A methionine in one of the target's helices is the landmark of this site: all three CDR loops of the starting nanobody reach it. The target is an Asp23/Gls24 family envelope stress response protein from Eubacteriales.

Target sequence: MEPKNNKATGSMKISEEVVATIVKSVLSEIEGVHSLATRPVAPSEMLMKNASLKPITIYLSADVAAIDICVNLCFGVKLKSIAEQIQQKVKDTVQDMTGIAVSKVNVFVAGAKPKEQA

Starting nanobody: QVQLQESGGGLVQAGGSLRLSCTTSGLTSRVNVISWFRQAPGEEREFVGAIVRIIGLTDYADSVKGRFTISRDNAKNTFYLQMNSLKTEDTAVYYCAAGRRIGGTSPEDYRYWGQGTQVTVSS

Structure prediction before any mutation:
Amino acid sequence: MEPKNNKATGSMKISEEVVATIVKSVLSEIEGVHSLATRPVAPSEMLMKNASLKPITIYLSADVAAIDICVNLCFGVKLKSIAEQIQQKVKDTVQDMTGIAVSKVNVFVAGAKPKEQA
Amino acid sequence: QVQLQESGGGLVQAGGSLRLSCTTSGLTSRVNVISWFRQAPGEEREFVGAIVRIIGLTDYADSVKGRFTISRDNAKNTFYLQMNSLKTEDTAVYYCAAGRRIGGTSPEDYRYWGQGTQVTVSS
């Protein structure tokens, strides 16, 4: 059993939840991203307590993360351009804040939506 | 230029409470973590707790968990350490520090430091 707190080494454990929270913060700052979206859930997954694929999924292994992000975009954005911006900002921010290497950032676009509240 | 200034230290009886403030100026976007350390006479600086600026997540040393809470003001330029259920072993100079990387619990992980404020817990 790993020690809960390792005061002597000067590092605390970065969880998938922490990384996901960082990603949410980054996405909120990118113009053209309308909202987070969920991917379709297989019928068998609907019977589980966690029945949805989260909009942000972190696959964390050793000191490397792969990140899956599902979003709705605003009308009028260039899909490739905004996807690349998401990938670059998410990778840079996560690596800078955590020191965890990001092997890839996959961006899934669920749809496009009008700016409802504007 | 990043500057940190602690205040709010003083004398308090065991079991009492005290709130420290860390007023910051010049924080850049590369400062991601504000932390508190403490140093008793003859000891090395010991990690107390930290807050991640943009997401508000906190972490604490086991010795203070459940008794100390880190928060920030609405203007986001002052960070607080609320210390409850104080013990005589909490007596120390308390420092706030600013750094880049989440999860650092060693003084070497932090580039910017305040000058410290004395907290004395009497029985």

Residues are numbered sequentially along each chain, not by an antibody scheme. The methionine is target M97, met by binder N32 in CDR1, I54 in CDR2, and R101 and I102 in CDR3. Each mutant is compared with the baseline, the best design up to that point. All structures here are computational predictions, and all outcomes are computed from their interfaces rather than measured.

## Mutant 1: I102V

The CDR3 mutation I102V is a predicted loss. Binder I102 lies against target M12, I14 and M97 and forms a backbone-to-backbone hydrogen bond with M97. With valine, the nanobody cannot be placed reliably on the target. Valine offers the same backbone groups, so the missing side-chain carbon is the likely cause.

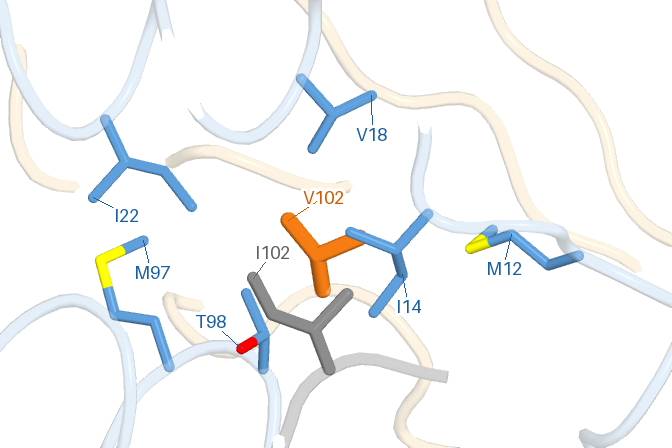
I102V beside target M12, I14, V18, I22, M97 and T98, with the old side chain gray, the new one orange and target residues blue. Here and below, any dashes link polar atoms that lie close in one sampled model; a bond that most other predictions lack is treated as absent in the text.

## Mutant 2: G103F

G103F, one position along, ranks better and becomes the baseline. The glycine only grazes target G10, S11 and M12, whereas phenylalanine rests against M12, K13, I14 and V18, plausibly covering nonpolar surface that glycine leaves open.

The nanobody also shifts. Binder E46, F47 and D59 gain contacts with target A8, T9 and G10 respectively, while binder T105 loses its packing against G10.

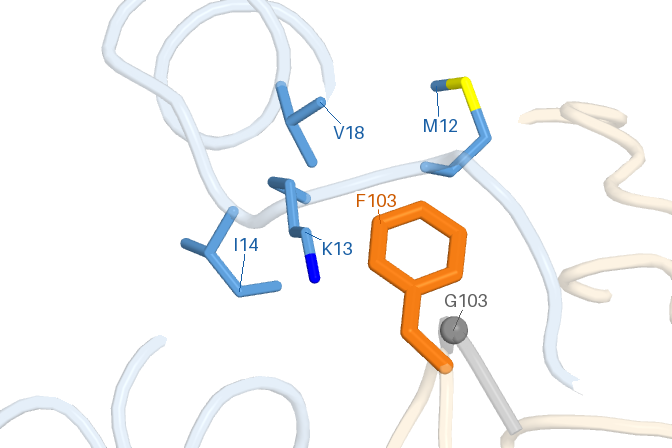
G103F with target M12, K13, I14 and V18.

## Mutant 3: V33E+I54R

V33E+I54R is predicted to bind better, and both mutations carry forward. Binder I54 touches target M97 and has a backbone hydrogen bond to S25. Arginine keeps the M97 contact, lies along S25 and adds a salt bridge to target E29. Binder position 33 has no stable contact before or after. The salt bridge is an attractive explanation, but neither mutation is tested alone, so the gain belongs to the pair.

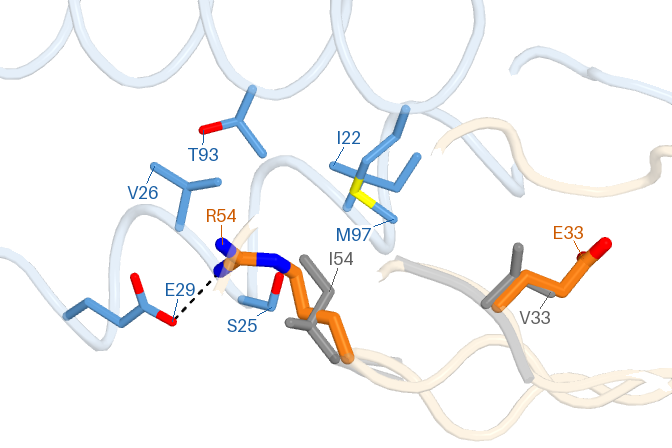
V33E+I54R with target I22, S25, V26, E29, T93 and M97.

## Mutant 4: R101H

R101H is computed to be roughly neutral, so the baseline keeps arginine. Binder R101 hydrogen-bonds to the backbone of target D96 and touches T98 and G99. Histidine retains only the G99 contact, and the contacts do not explain why this costs so little.

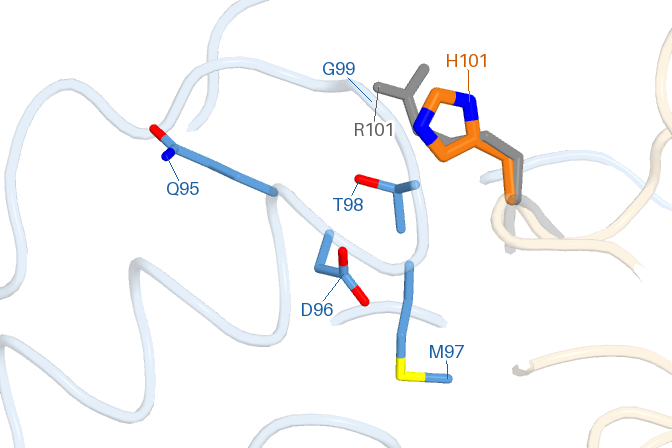
R101H beside target Q95, D96, M97, T98 and G99.

## Mutant 5: I55N

In CDR2, I55N is a large predicted loss. Binder I55 sits against T21 and I22 on a target helix, and the asparagine mutant has no dependable placement. A polar amide is probably a poor substitute for hydrocarbon on this patch, even at a similar size.

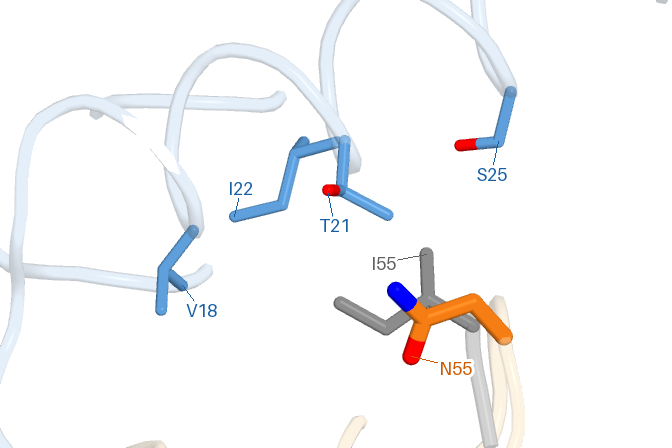
I55N, laid onto the baseline's pose, with target V18, T21, I22 and S25.

## Mutant 6: V31I

The CDR1 mutation V31I ranks about the same and is not kept. Neither side chain makes lasting contact with the target, which fits the result. A residue can belong to a CDR without belonging to the interface.

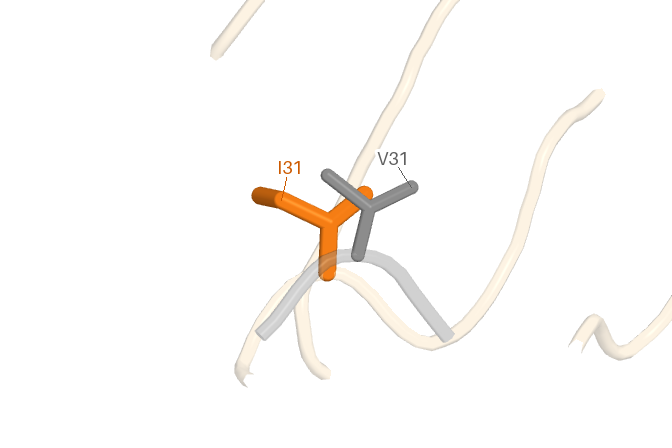
V31I, with no target residue close enough to be drawn.

## Mutant 7: N32V+T105A

N32V+T105A ranks far worse. In the baseline, binder N32 hydrogen-bonds to target D96 and touches M97, while binder T105 meets target T9. The mutant's position on the target is uncertain. Valine's side chain cannot donate a hydrogen bond and alanine offers less surface than threonine, so either mutation, or both, could be responsible.

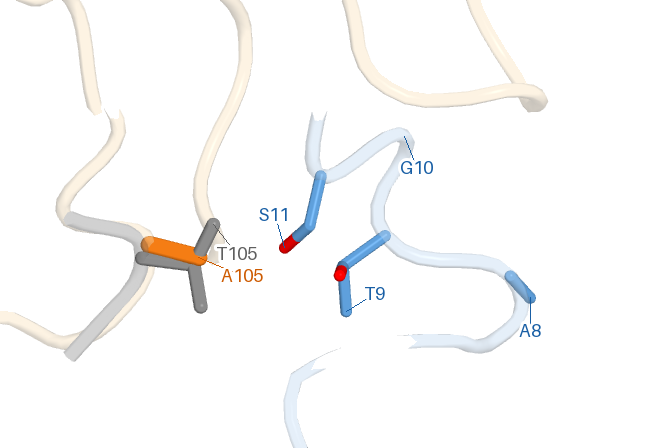
The T105A mutation with target A8, T9, G10 and S11.

## Mutant 8: N32K+R54N

N32K+R54N is computed to be strongly unfavorable, and no reliable complex emerges. It replaces both binder N32, the hydrogen-bond partner of target D96, and binder R54, which contacts target S25, E29 and M97. Lysine might seem a natural match for D96 but may be too long here, while asparagine at 54 lacks the charge for a salt bridge. The two effects cannot be separated.

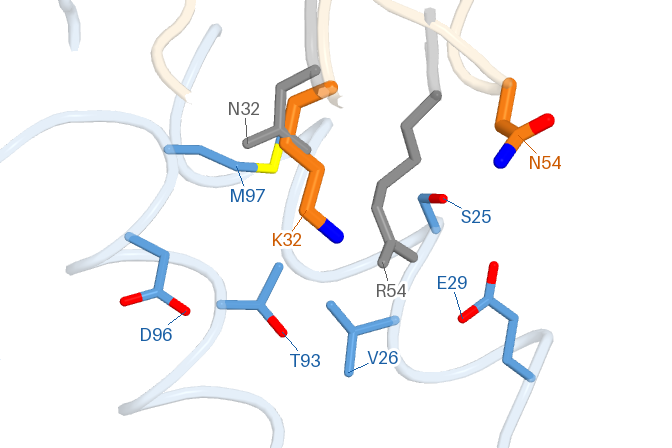
N32K+R54N among target S25, V26, E29, T93, D96 and M97.

## Mutant 9: D59I

D59I brings little predicted change, and the baseline stands. Binder D59 lies along target G10, S11 and M12, hydrogen-bonding to the S11 side chain and to the backbones of S11 and M12. Isoleucine touches only M12. The nanobody shifts, and framework residues E46 and F47 lose their contacts with target A8 to G10. Nonpolar contact with M12 may compensate, but the contacts alone would suggest a loss.

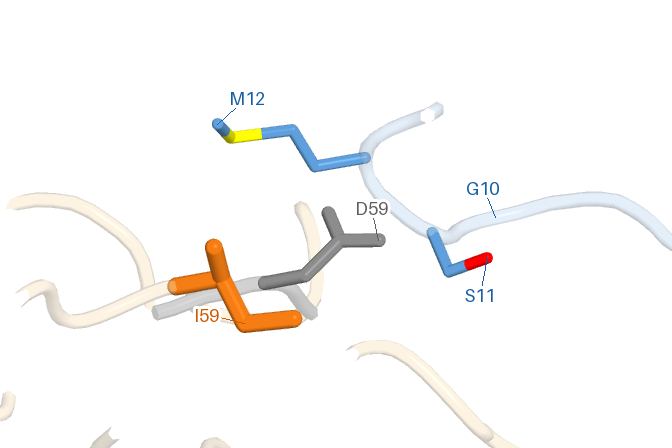
D59I beside target G10, S11 and M12.

## Mutant 10: I55G+D59Q

I55G+D59Q is expected to hurt badly. Where binder I55 presses against target T21 and I22, glycine only skims T21 and S25. Glutamine at 59 keeps just the contact with target M12. As the nanobody moves, its L57 reaches target T21, and its E46 and F47 again let go of A8 to G10.

D59I sheds the same contacts with that loop at little cost, so suspicion falls on I55G, though glutamine is never tested alone.

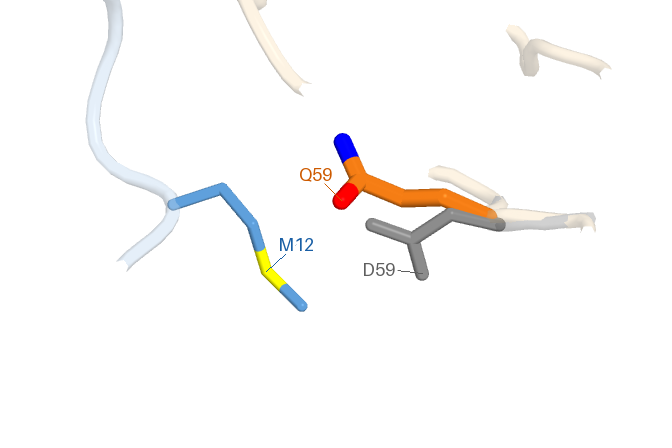
The D59Q mutation with target M12, the old binder laid onto the new pose.

## Mutant 11: T58Q+I102D

A large predicted loss follows from T58Q+I102D, which leaves the binding mode unresolved. Binder T58 only brushes target M12, whereas I102 nestles against target I14 and M97. Putting a charge among those nonpolar side chains is probably costly, consistent with the sensitivity seen in I102V, but T58Q may contribute too.

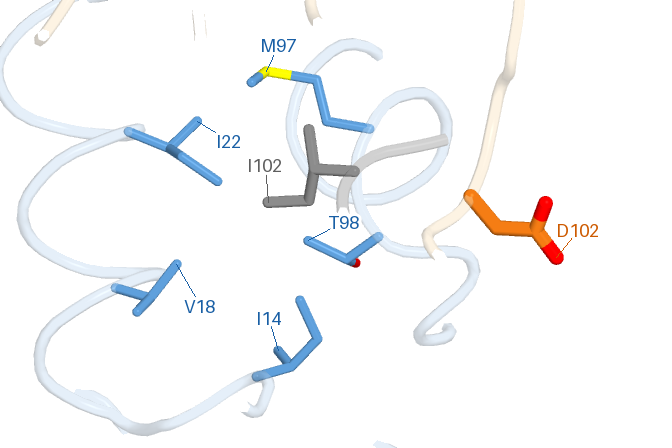
The I102D mutation, laid onto the baseline's pose, with target I14, V18, I22, M97 and T98.

## Mutant 12: I55F

I55F is predicted to bind far worse. Phenylalanine touches target T21 and I22 just as isoleucine does, so the contacts give no explanation. Taken with the asparagine and glycine mutants, this suggests that binder position 55 needs a particular size and shape as well as nonpolar character.

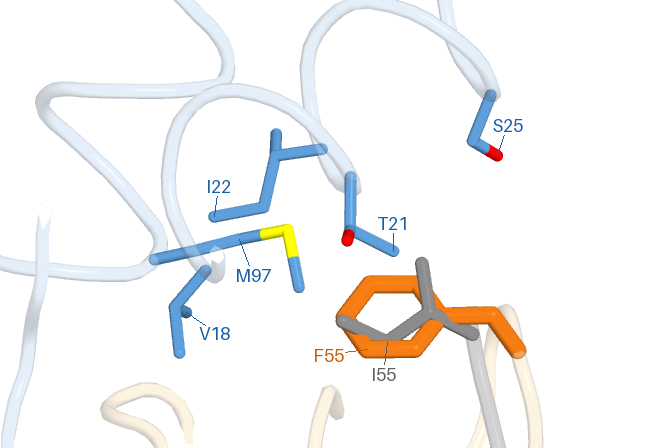
I55F with target V18, T21, I22, S25 and M97.

## Mutant 13: F103W

F103W ranks worse. Binder F103 spans target M12, K13, I14 and V18, but tryptophan retains only I14. Elsewhere, binder F47 gains target M12 and binder I102 gains T98, while F47 and D59 lose target G10, and a salt bridge from binder R30 to target D96 disappears. The larger ring seems to fit less well and to disturb the wider interface.

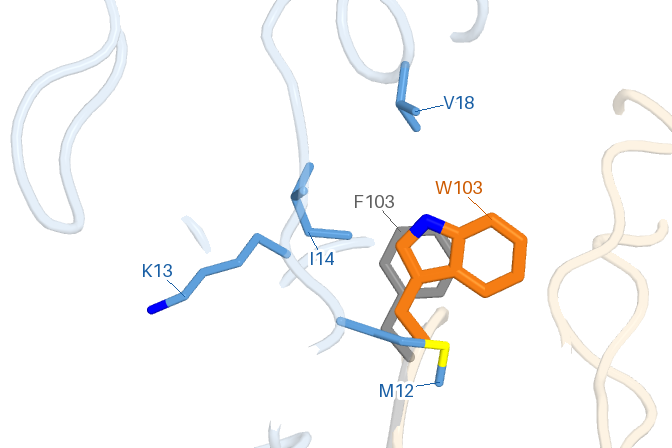
F103W beside target M12, K13, I14 and V18.

## Mutant 14: R101S

R101S is computed to be unfavorable. Serine keeps none of arginine's contacts with target D96, T98 and G99. The nanobody shifts, and its R30 loses the salt bridge to D96. Since histidine is tolerated at 101, enough bulk to reach the target may matter more than arginine's charge.

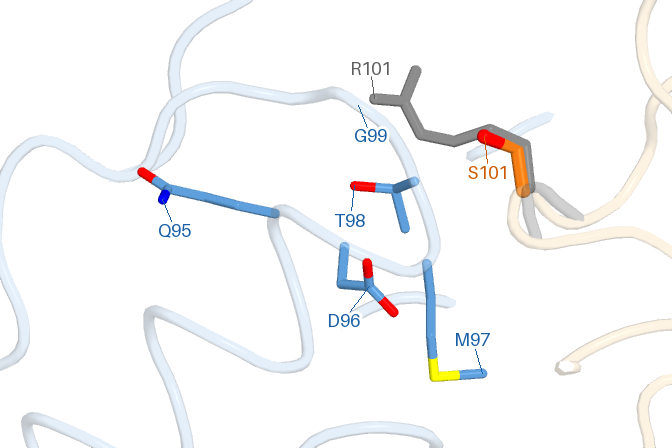
R101S with target Q95, D96, M97, T98 and G99.

## Mutant 15: F103P

F103P is expected to hurt severely. Phenylalanine's contacts with target M12, K13, I14 and V18 give way to a complex too uncertain to interpret. Proline removes the aromatic ring and also restricts the backbone, which may distort CDR3 next to the hydrogen bond between binder I102 and target M97.

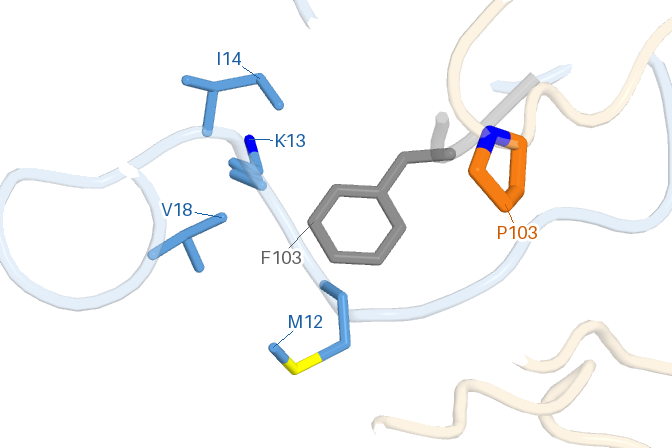
F103P, laid onto the baseline's pose, with target M12, K13, I14 and V18.

## Mutant 16: N32H

N32H is a predicted gain and is kept. Like asparagine, histidine hydrogen-bonds to target D96 and touches M97, but it also rests against D96. Farther away, framework E44 gains a salt bridge to target K7. Histidine plausibly adds surface while keeping a hydrogen-bond donor at a suitable distance, which valine and lysine, tried only in double mutants, may fail to do.

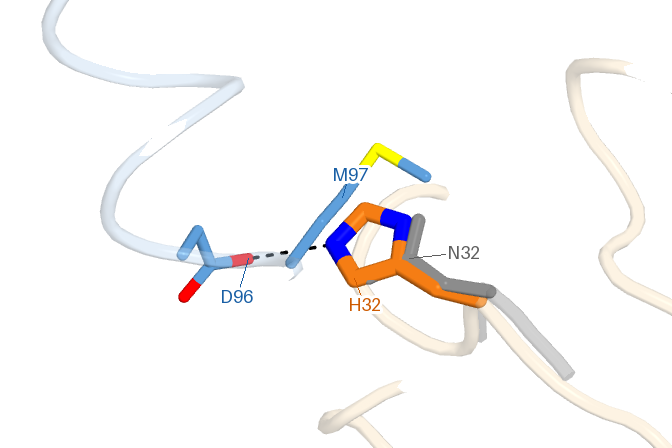
N32H beside target D96 and M97.

## The resulting design

The best design overall is G103F+V33E+I54R+N32H. It ranks far better than the starting nanobody, and its interface is predicted with confidence.

Final sequence: QVQLQESGGGLVQAGGSLRLSCTTSGLTSRVHEISWFRQAPGEEREFVGAIVRRIGLTDYADSVKGRFTISRDNAKNTFYLQMNSLKTEDTAVYYCAAGRRIFGTSPEDYRYWGQGTQVTVSS

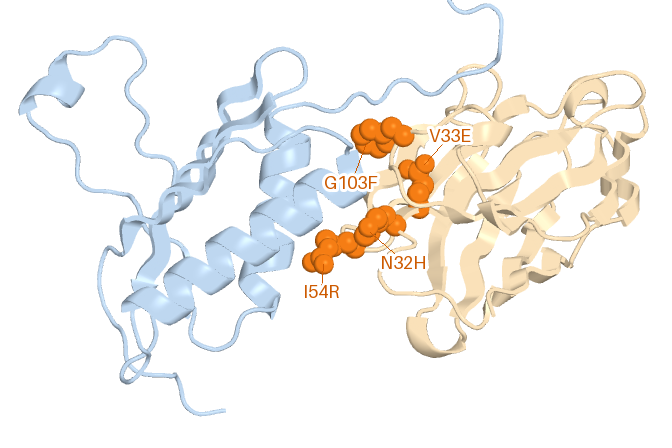
The whole final complex, with the target pale blue, the binder pale orange and side chains that differ from the start as orange spheres.

## What this target wants

The predictions favor a closely fitted nonpolar center. Binder I102 meets target I14 and M97 and bonds to the M97 backbone, F103 covers target M12 to I14 and V18, and I55 sits against target T21 and I22.

Around that center, they favor partners for the target's acidic residues. Target D96 takes a hydrogen bond from binder position 32, where histidine ranks above asparagine, and salt bridges from binder R30 and R100. Target E29 pairs with binder R54, although that predicted gain is shared with V33E. Position 101 appears to need reach, from arginine or histidine, while 59 accepts aspartate or isoleucine and 31 accepts valine or isoleucine.

The predictions argue against serine at 101, proline at 103, and polar or charged groups in the nonpolar center. Even nonpolar swaps there call for caution: the smaller valine at 102, the larger tryptophan at 103 and especially phenylalanine at 55 are all predicted to bind worse.